# Fitting an antibody to a copper pump

Our target was copper-exporting P-type ATPase A from Candidatus Ornithobacterium hominis, possibly just one domain of it. The site spanned a helical face and the neighboring loops and strands.

Target sequence: MTTKIYKINGMQCTGCADSIVENIKKIENVADANVDFDSKSMSITGSPDEEVIQKVVEGLGYSLQN

Starting antibody Fv: VH: QVQLLQGGAGLLKPSETLSLTCAVYGGSVSDIVLSWIRQPPGKGLEWIGEIKLPEHTNYNPSLESRISISVDTSKNQVFLRVRFVTAADTAVYFCSGKVFDYETYTLIYIWGQGTMVTVSS VL: DIVMTQSPLSLPVTPGEPASISCRSSQSLVYSNGRSDLVWYLQKPGQAPHLLIYLTSDRASGVPGRFSGSGSGTDFTLKISRVEVEDVGVYYCMQKSPNSLTFGQGTKLEIK

Folding the sequences together gives this model.
């Protein structure tokens, strides 16, 4: 099982991190997810579709950084 | 299906406060990035600002000092206030929402019907 | 702030012919996986805008296949492979970043 790290733009509160985790965990093939507010990074464990991750994050009003 | 229905007063005098509502049906305001957008007669679209939960707003810098966007989650409604209106604020005002749909795995963009606001000169 | 510039501003087209609308941003819109949150809308008279394209190239549900979006960085394009009479209206590009949302000026597509 693989863990990937993403950088998130637009997080301005700690409750935003919790909201992102909650929504990412709804994606098919996500085993675990964590968001660190201070580093603005998210870890996702599993094999989810990368385009779906982007769309979920965009739907919450944030964006993924390369 | 998520729908946005707008309400609020359409005729104002200069210096009054514009107050508009956007009610969310078929979904939760907590799941939607909701923007207010306006369009003066015969002109293009201008973003006013947005709200996304938990309780975060972003405003168009040119309007920031005069606007506020708020939400009442118990009523599933979002509000726009624009203070000290002038004739330049005459426009159709739209609320617009962005939400991810977990059934189709797509982003959905929805718009209210628009509210014509006229500020007398 | 990010300025979006559309060209042309007026686009007369004969039905059955292709059309192309350009949208240029004042700053690079490159984000994750190379796809920018760049949106195309069509607004018909008296109506709210209708979504055509999101994330640069994804067609919205119910949008005919003759519409396609492309681009990256600062240059984005909406193409209509064969214009139909129902395509008349004003087309807007829109960029969405975490703290900013801006529209292009609009392109009025007309049947000539």
């Amino acid at each position: 099982m693989t863990t990937k790290i993403y950088k998130i733009n637009g997080m301005q509160c700690t409750g935003c991190a919790d909201s992102i985790v909650e929504n990412i965990k709804k994606i098919e093939n996500v085993a675990d997810a964590n968001v660190d507010f201070d580093s603005k990074s998210m870890s996702i464990t599993g094999s989810p579709d990368e385009e779906v991750i982007q769309k979920v994050v965009e739907g919450l009003g944030y964006s993924l950084q390369n | 299906q998520v729908q946005l229905l707008q309400g609020g007063a359409g005729l104002l005098k200069p210096s009054e406060t514009l107050s508009l509502t956007c009610a969310v049906y078929g979904g939760s305001v907590s799941d939607i990035v909701l923007s207010w957008i306006r369009q003066p007669p015969g002109k293009g679209l201008e973003w006013i600002g947005e709200i996304k939960l938990p309780e975060h707003t972003n405003y168009n810098p040119s309007l920031e000092s005069r606007i506020s966007i708020s939400v009442d989650t118990s009523k599933n409604q979002v509000f726009l206030r624009v203070r000290f209106v002038t004739a330049a604020d005459t426009a159709v005002y739209f609320c617009s929402g962005k939400v991810f749909d977990y059934e189709t795995y797509t982003l959905i963009y929805i718009w209210g019907q628009g509210t014509m606001v006229t500020v007398s000169s | 702030d990010i300025v979006m510039t559309q060209s042309p501003l007026s686009l007369p087209v004969t039905p059955g012919e292709p059309a192309s609308i350009s949208c240029r941003s004042s700053q690079s819109l490159v984000y994750s996986n190379g796809r920018s949150d760049l949106v195309w809308y069509l607004q018909k008279p008296g109506q709210a805008p209708h979504l055509l394209i999101y994330l640069t190239s994804d067609r919205a549900s119910g949008v005919p296949g003759r519409f396609s979006g492309s681009g990256s960085g600062t240059d984005f394009t909406l193409k209509i492979s064969r214009v139909e009479v129902e395509d008349v209206g004003v087309y807007y590009c829109m960029q969405k970043s975490p703290n900013s949302l801006t529209f292009g000026q609009g392109t009025k597509l007309e049947i000539k």

Every structure and outcome here was computed, and none was measured in an experiment. Numbering runs sequentially along each chain; antibody residues are labeled heavy or light, and all others are the target's.

At the start, heavy CDR3 lay against target V52, K55, V56 and E58, while heavy CDR2 reached Q12, C16 and Y62. The light chain formed salt bridges with target E51 and K55. Each round began from the best design so far, which we'll call the template.

## Round 1: light S32T and D58G

Together, light S32T and D58G were predicted to weaken binding severely. Light S32 had grazed target Q65 and N66, and light D58 had formed a salt bridge with K55. Losing that bridge may have mattered, but the variant could not be placed reliably, and we kept the starting design.

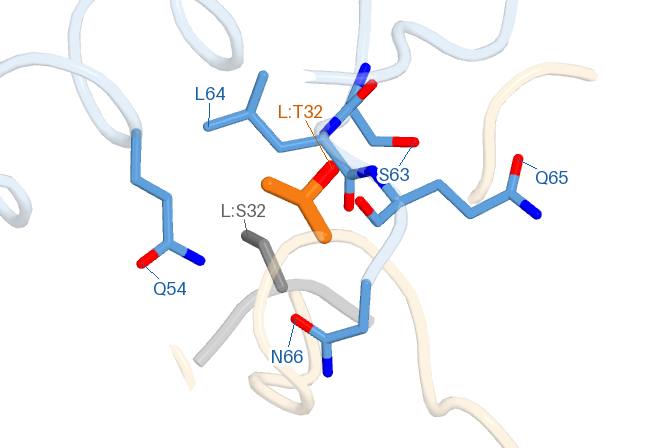
Light S32T overlaid on the earlier pose, with the old side chain gray, the new one orange, and target residues including Q65 and N66 blue. Each close-up shows one of several predicted models, with close polar atoms joined by dashes; a bond that most other predictions lack is treated as absent in the text.

## Round 2: heavy Y102F

Heavy Y102F, in CDR3, outperformed the template in silico. Removing the hydroxyl traded hydrogen bonds to target N23 for packing against it, while the ring stayed on K26 and V56. Perhaps those bonds had not repaid the cost of taking a hydroxyl out of water. This became the template.

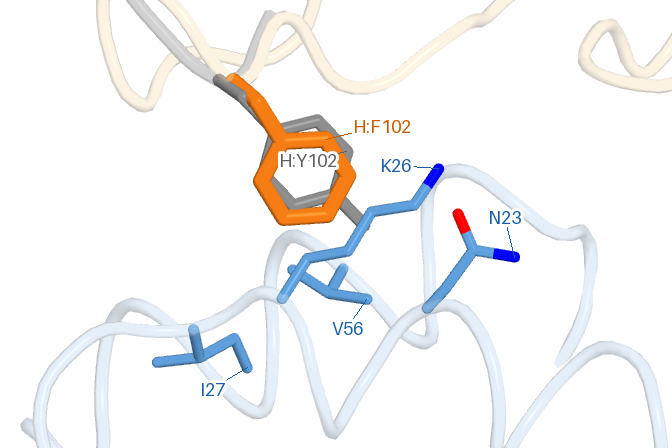
Heavy Y102F beside target N23, K26, I27 and V56.

## Round 3: heavy L53H and light G34R

Heavy L53H with light G34R was expected to enhance affinity, and both were carried forward. Neither position had made steady contact. Now the histidine brushed target S19 and Y62, and the long arginine rested against Q54 and L64. Added contact surface plausibly helped, though we cannot divide the credit.

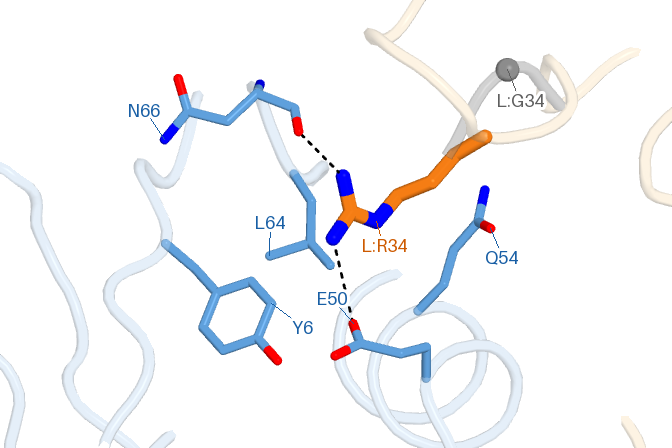
Light G34R with target residues including Q54 and L64.

## Round 4: heavy F100Y and light D37G

The pairing of heavy F100Y and light D37G was far inferior by the score and was dropped. The ring still lay on target K55 and V56, but glycine gave up the aspartate's packing on E58, and heavy Y105 lost a hydrogen bond to the E28 backbone. Lost contacts or a poorly accommodated hydroxyl may have outweighed any relief of repulsion with E58.

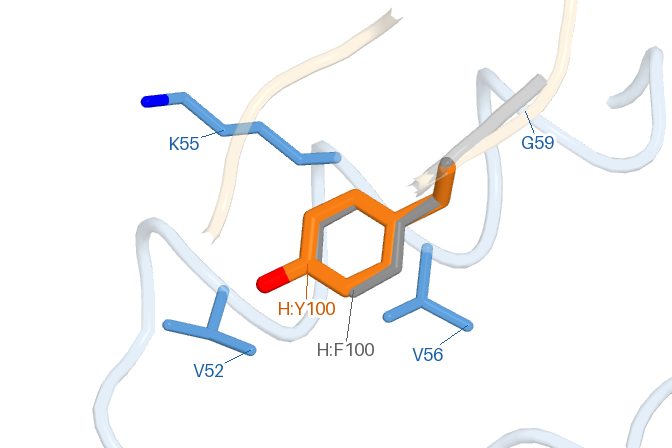
Heavy F100Y near target V52, K55, V56 and G59.

## Round 5: heavy K52G and F100A

Heavy K52G and F100A were predicted to be severely damaging. The lysine had hydrogen-bonded to the backbone of target G61 and leaned on Y62; the phenylalanine had covered K55 and V56. With both cut back, no dependable pose emerged, suggesting that at least one was an anchor. The template stood.

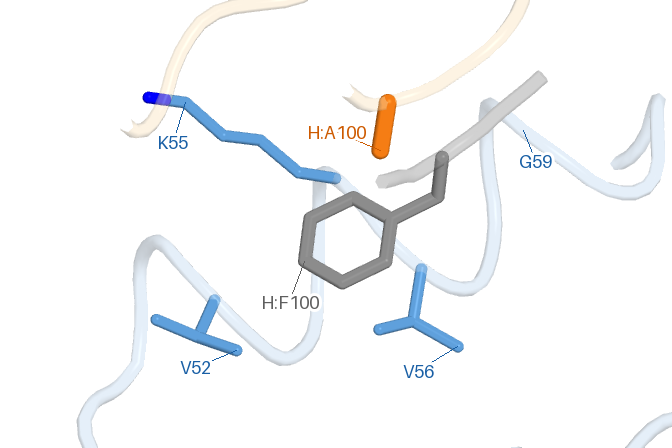
Heavy F100A overlaid on the earlier pose, near target K55 and V56.

## Round 6: heavy E55R

Heavy E55R left predicted binding about the same and was not kept. Neither side chain steadily engaged the target, which probably explains why this CDR2 charge reversal mattered so little.

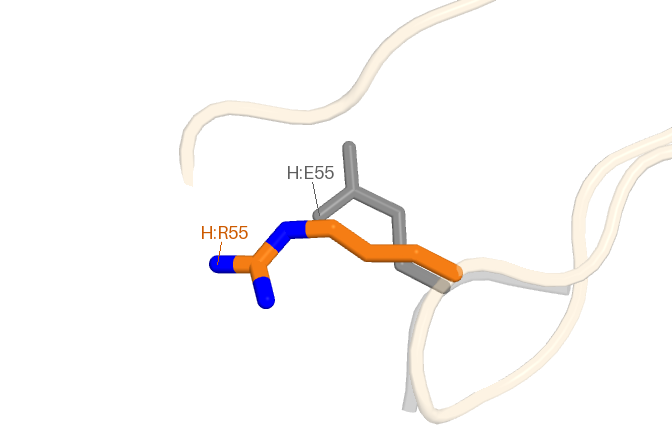
Heavy E55R, with no target residue close enough to draw.

## Round 7: heavy P54M and light Y54T

Heavy P54M and the framework substitution light Y54T were predicted to be tolerated. The proline's packing on target C13, G15 and C16 disappeared, as did the tyrosine's faint contact with K55. In possible compensation, heavy D31 hydrogen-bonded to N23, and heavy H53 engaged C16 and the L60 backbone. Neither substitution was retained.

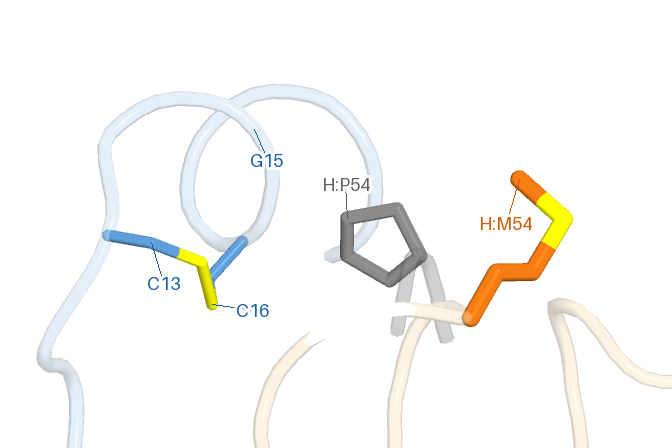
Heavy P54M beside target C13, G15 and C16.

## Round 8: heavy F100L and F102L

With heavy F100L and F102L, the design greatly underperformed in silico and was set aside. Heavy L100 still met target K55 and V56, but heavy L102 lost the ring's contacts with N23, K26 and V56. Hydrophobicity alone was apparently insufficient; a ring's reach and breadth may have counted.

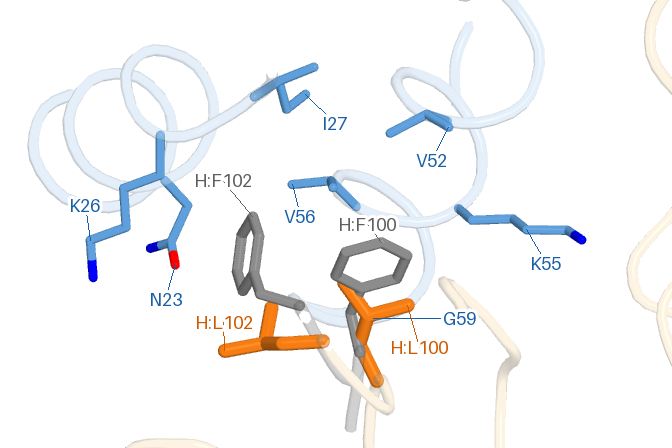
Heavy F100L and F102L with target residues including N23, K26, K55 and V56.

## Round 9: light Y31F

Light Y31F, in CDR1, finished level by the score, so the template stayed. Packing on target S63 gave way to glancing contacts with N9, Q65 and N66, suggesting that neither the hydroxyl nor that packing contributed much.

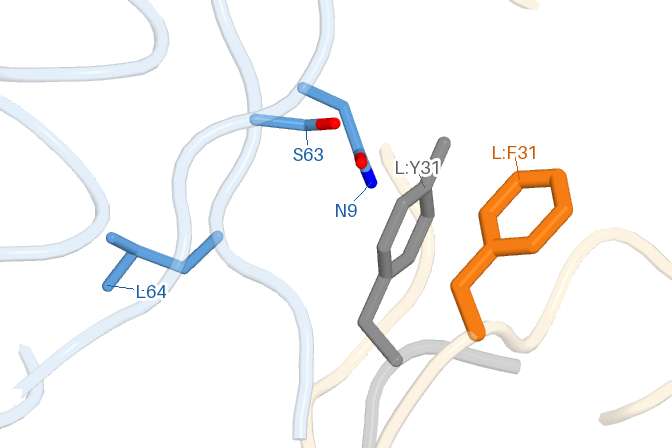
Light Y31F near target N9, S63 and L64.

## Round 10: heavy V33W and L107S

Heavy V33W plus L107S was expected to reduce affinity sharply and was discarded. The valine had sat against target L60, the leucine against K55 and E58. Tryptophan may have crowded the interface while serine removed nonpolar surface, but without a trustworthy pose this remained conjecture.

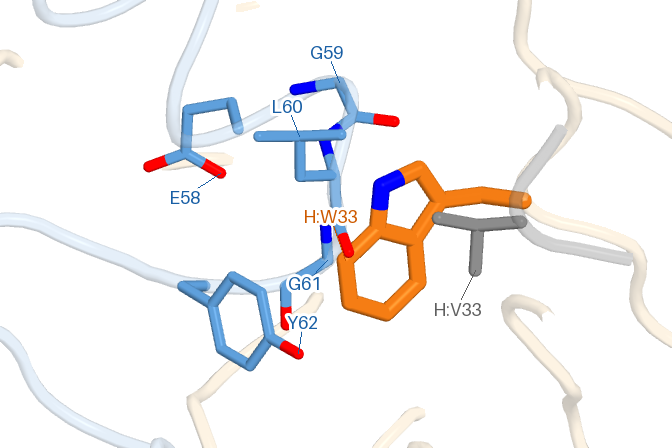
Heavy V33W overlaid on the earlier pose, near target E58 through Y62.

## Round 11: light K96R

Predicted binding hardly moved with light K96R, which was not adopted. The lysine had made no lasting contact, and arginine only skimmed target G61, seemingly too little to matter.

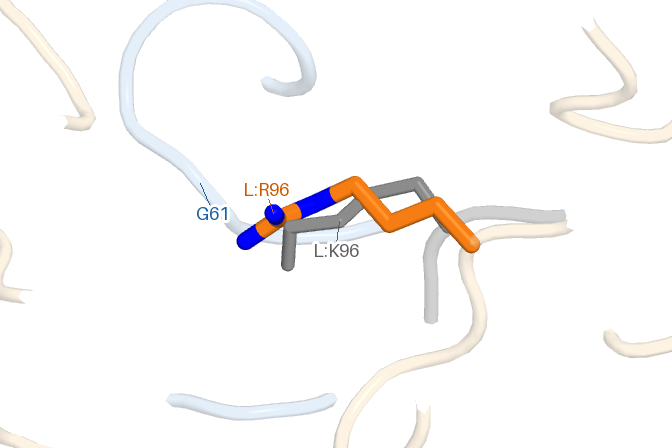
Light K96R beside target G61.

## Round 12: heavy H56Q and V99W

Heavy H56Q and V99W were predicted to strengthen binding, and both entered the template. The histidine had packed against and hydrogen-bonded to target Q12. Glutamine did the same, added hydrogen bonds to the G10 and Q12 backbones, and reached C16. Its flexible amide, both donor and acceptor, plausibly suited this loop.

The tryptophan, like the valine, merely grazed target G59. Elsewhere, however, heavy F102 gained packing on I27 and heavy N58 bonded to Q12, so an indirect contribution from tryptophan remained possible.

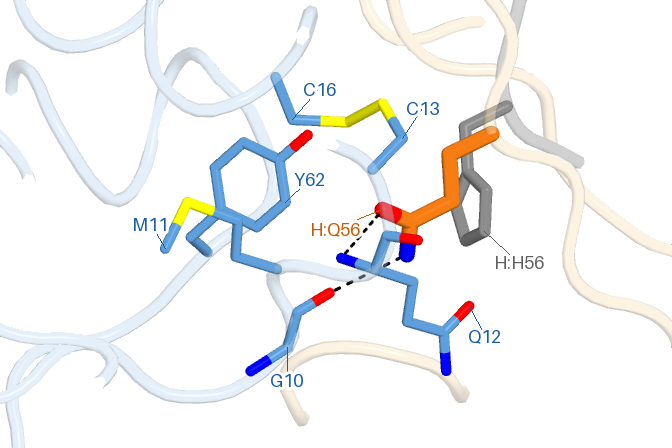
Heavy H56Q with target residues including G10, Q12 and C16.

## Round 13: heavy K98M

Heavy K98M was predicted to be tolerated, without displacing the template. Methionine surrendered the salt bridge and backbone hydrogen bond to target E58 but packed against E58 and G59. Nonpolar contact could apparently stand in for charge pairing here.

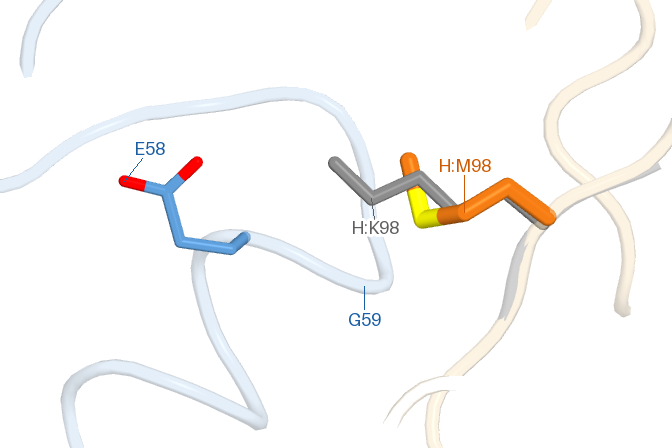
Heavy K98M beside target E58 and G59.

## Round 14: light Y31R

Light Y31R roughly matched the template in silico and was left behind. The tyrosine had by now only brushed target L64 and N66, and arginine found no steady partner, again suggesting a peripheral position.

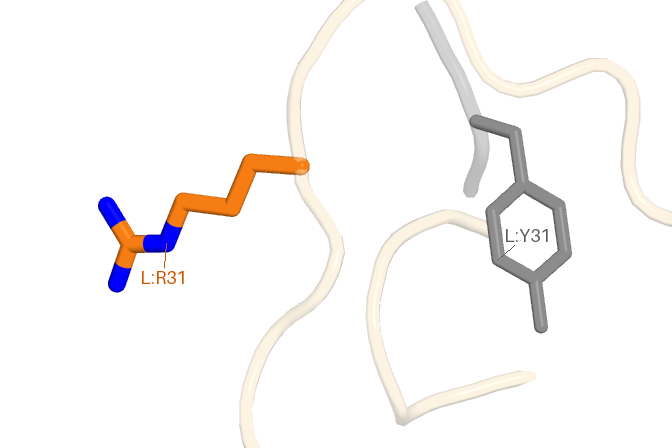
Light Y31R, with the old binder overlaid on the new pose and no target residue near enough to draw.

## Round 15: heavy Y105K and light R34G

Heavy Y105K with the reversion light R34G made little difference to expected affinity, and the template held. The tyrosine's packing on target V52 became faint lysine contacts with E28, V52 and K55, while the arginine's contacts with Q54 and L64 vanished. Light R34 therefore looked dispensable, although new packing of heavy F100 on V52 may have compensated.

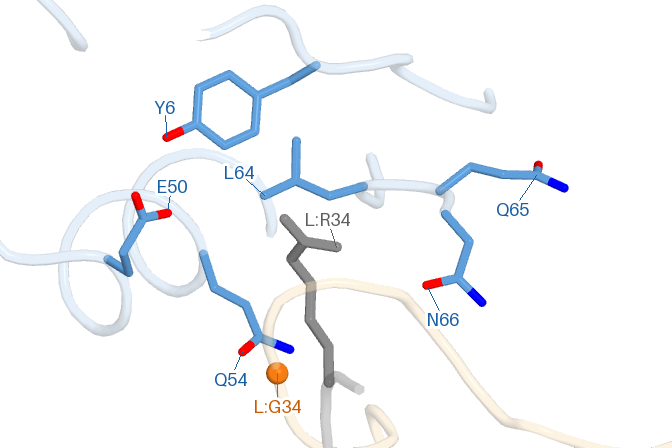
Light R34G with target residues including Q54 and L64.

## Round 16: heavy Y105E and I108V

Heavy Y105E and I108V were neutral by the score and went no further. Glutamate exchanged packing on target V52 for a place near the similarly charged E28, and neither heavy I108 nor its replacement made steady contact. The contacts did not explain the lack of a penalty.

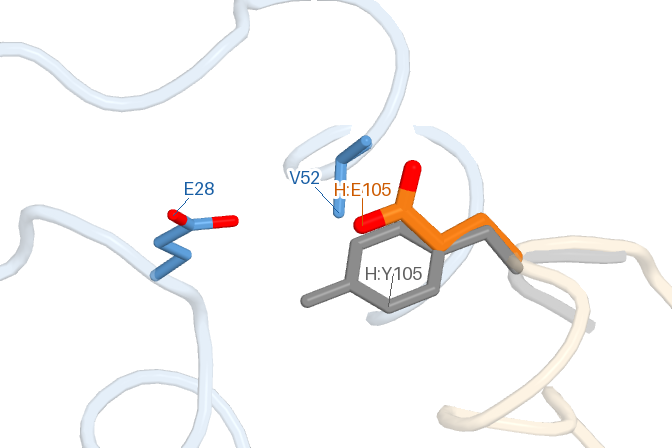
Heavy Y105E near target E28 and V52.

## Round 17: light S32D

Light S32D had no clear effect on modelled binding, so serine stayed. Its hydrogen bond to the backbone of target N66 became simple packing, and heavy K98 lost its salt bridge with E58. As in round 13, that bridge appeared optional.

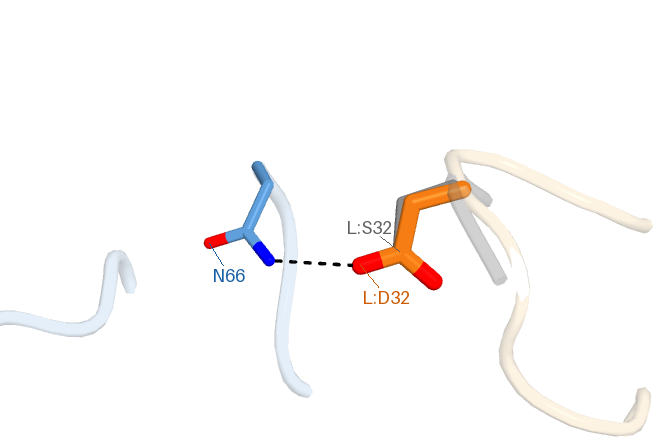
Light S32D beside target N66.

## Round 18: heavy L107P and light L55I

Heavy L107P with light L55I underperformed in silico and was not taken up. Isoleucine preserved the light chain's packing on target K55, but proline scarcely reached K55 and lost E58. Reduced packing or a constrained CDR3 backbone seemed likely causes, though the substitutions were not tested separately.

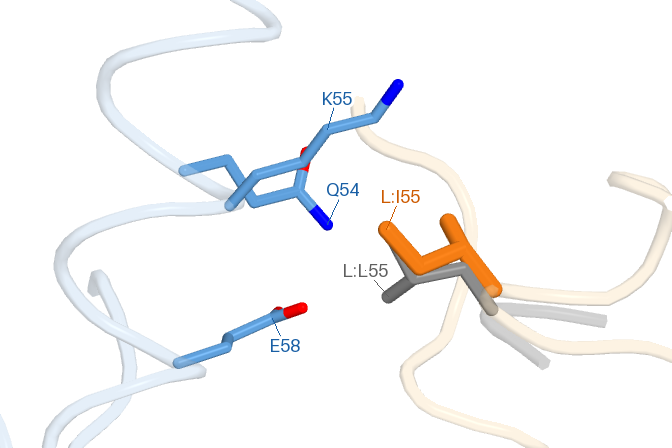
Light L55I near target Q54, K55 and E58.

## The final design

The best design came from round 12 and carried heavy L53H, H56Q, V99W and Y102F, plus light G34R. It was far superior to the start by the score, with a confidently predicted interface.

Final sequence: VH: QVQLLQGGAGLLKPSETLSLTCAVYGGSVSDIVLSWIRQPPGKGLEWIGEIKHPEQTNYNPSLESRISISVDTSKNQVFLRVRFVTAADTAVYFCSGKWFDFETYTLIYIWGQGTMVTVSS VL: DIVMTQSPLSLPVTPGEPASISCRSSQSLVYSNRRSDLVWYLQKPGQAPHLLIYLTSDRASGVPGRFSGSGSGTDFTLKISRVEVEDVGVYYCMQKSPNSLTFGQGTKLEIK

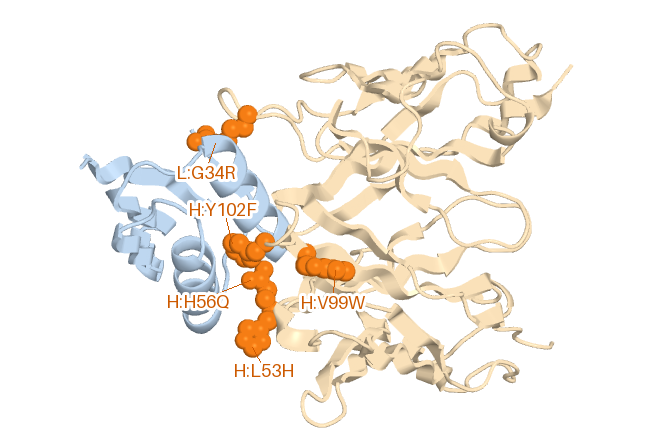
The final complex, with the target pale blue, the binder pale orange, and side chains changed from the start as orange spheres.

## What this target wanted

So what did the predictions favor? On the helices, they favored broad nonpolar packing from heavy CDR3: heavy F100 on target K55 and V56, heavy F102 on K26, I27 and V56, and heavy L107 on K55 and E58. Phenylalanine over tyrosine at heavy 102 was the only gain traced to a single substitution.

At the target's loops, they favored side chains able to hydrogen-bond to backbone, with heavy Q56 at G10 and Q12 and heavy K52 at G61. The best design also kept compact heavy V33 against L60, and salt bridges from light R35 to E51 and light D58 to K55. Heavy 55, 98 and 105 and light 31 and 96 accepted the replacements tried.

The predictions argued against shrinking the CDR3 rings, putting serine or proline at heavy 107, enlarging heavy 33, adding a hydroxyl at heavy 100, or reducing heavy K52, light D37 or light D58 to glycine. Each warning came from paired substitutions, so the individual culprits remained uncertain. Overall, the predictions favored aromatic packing on the helices and flexible hydrogen-bonding partners at the loops.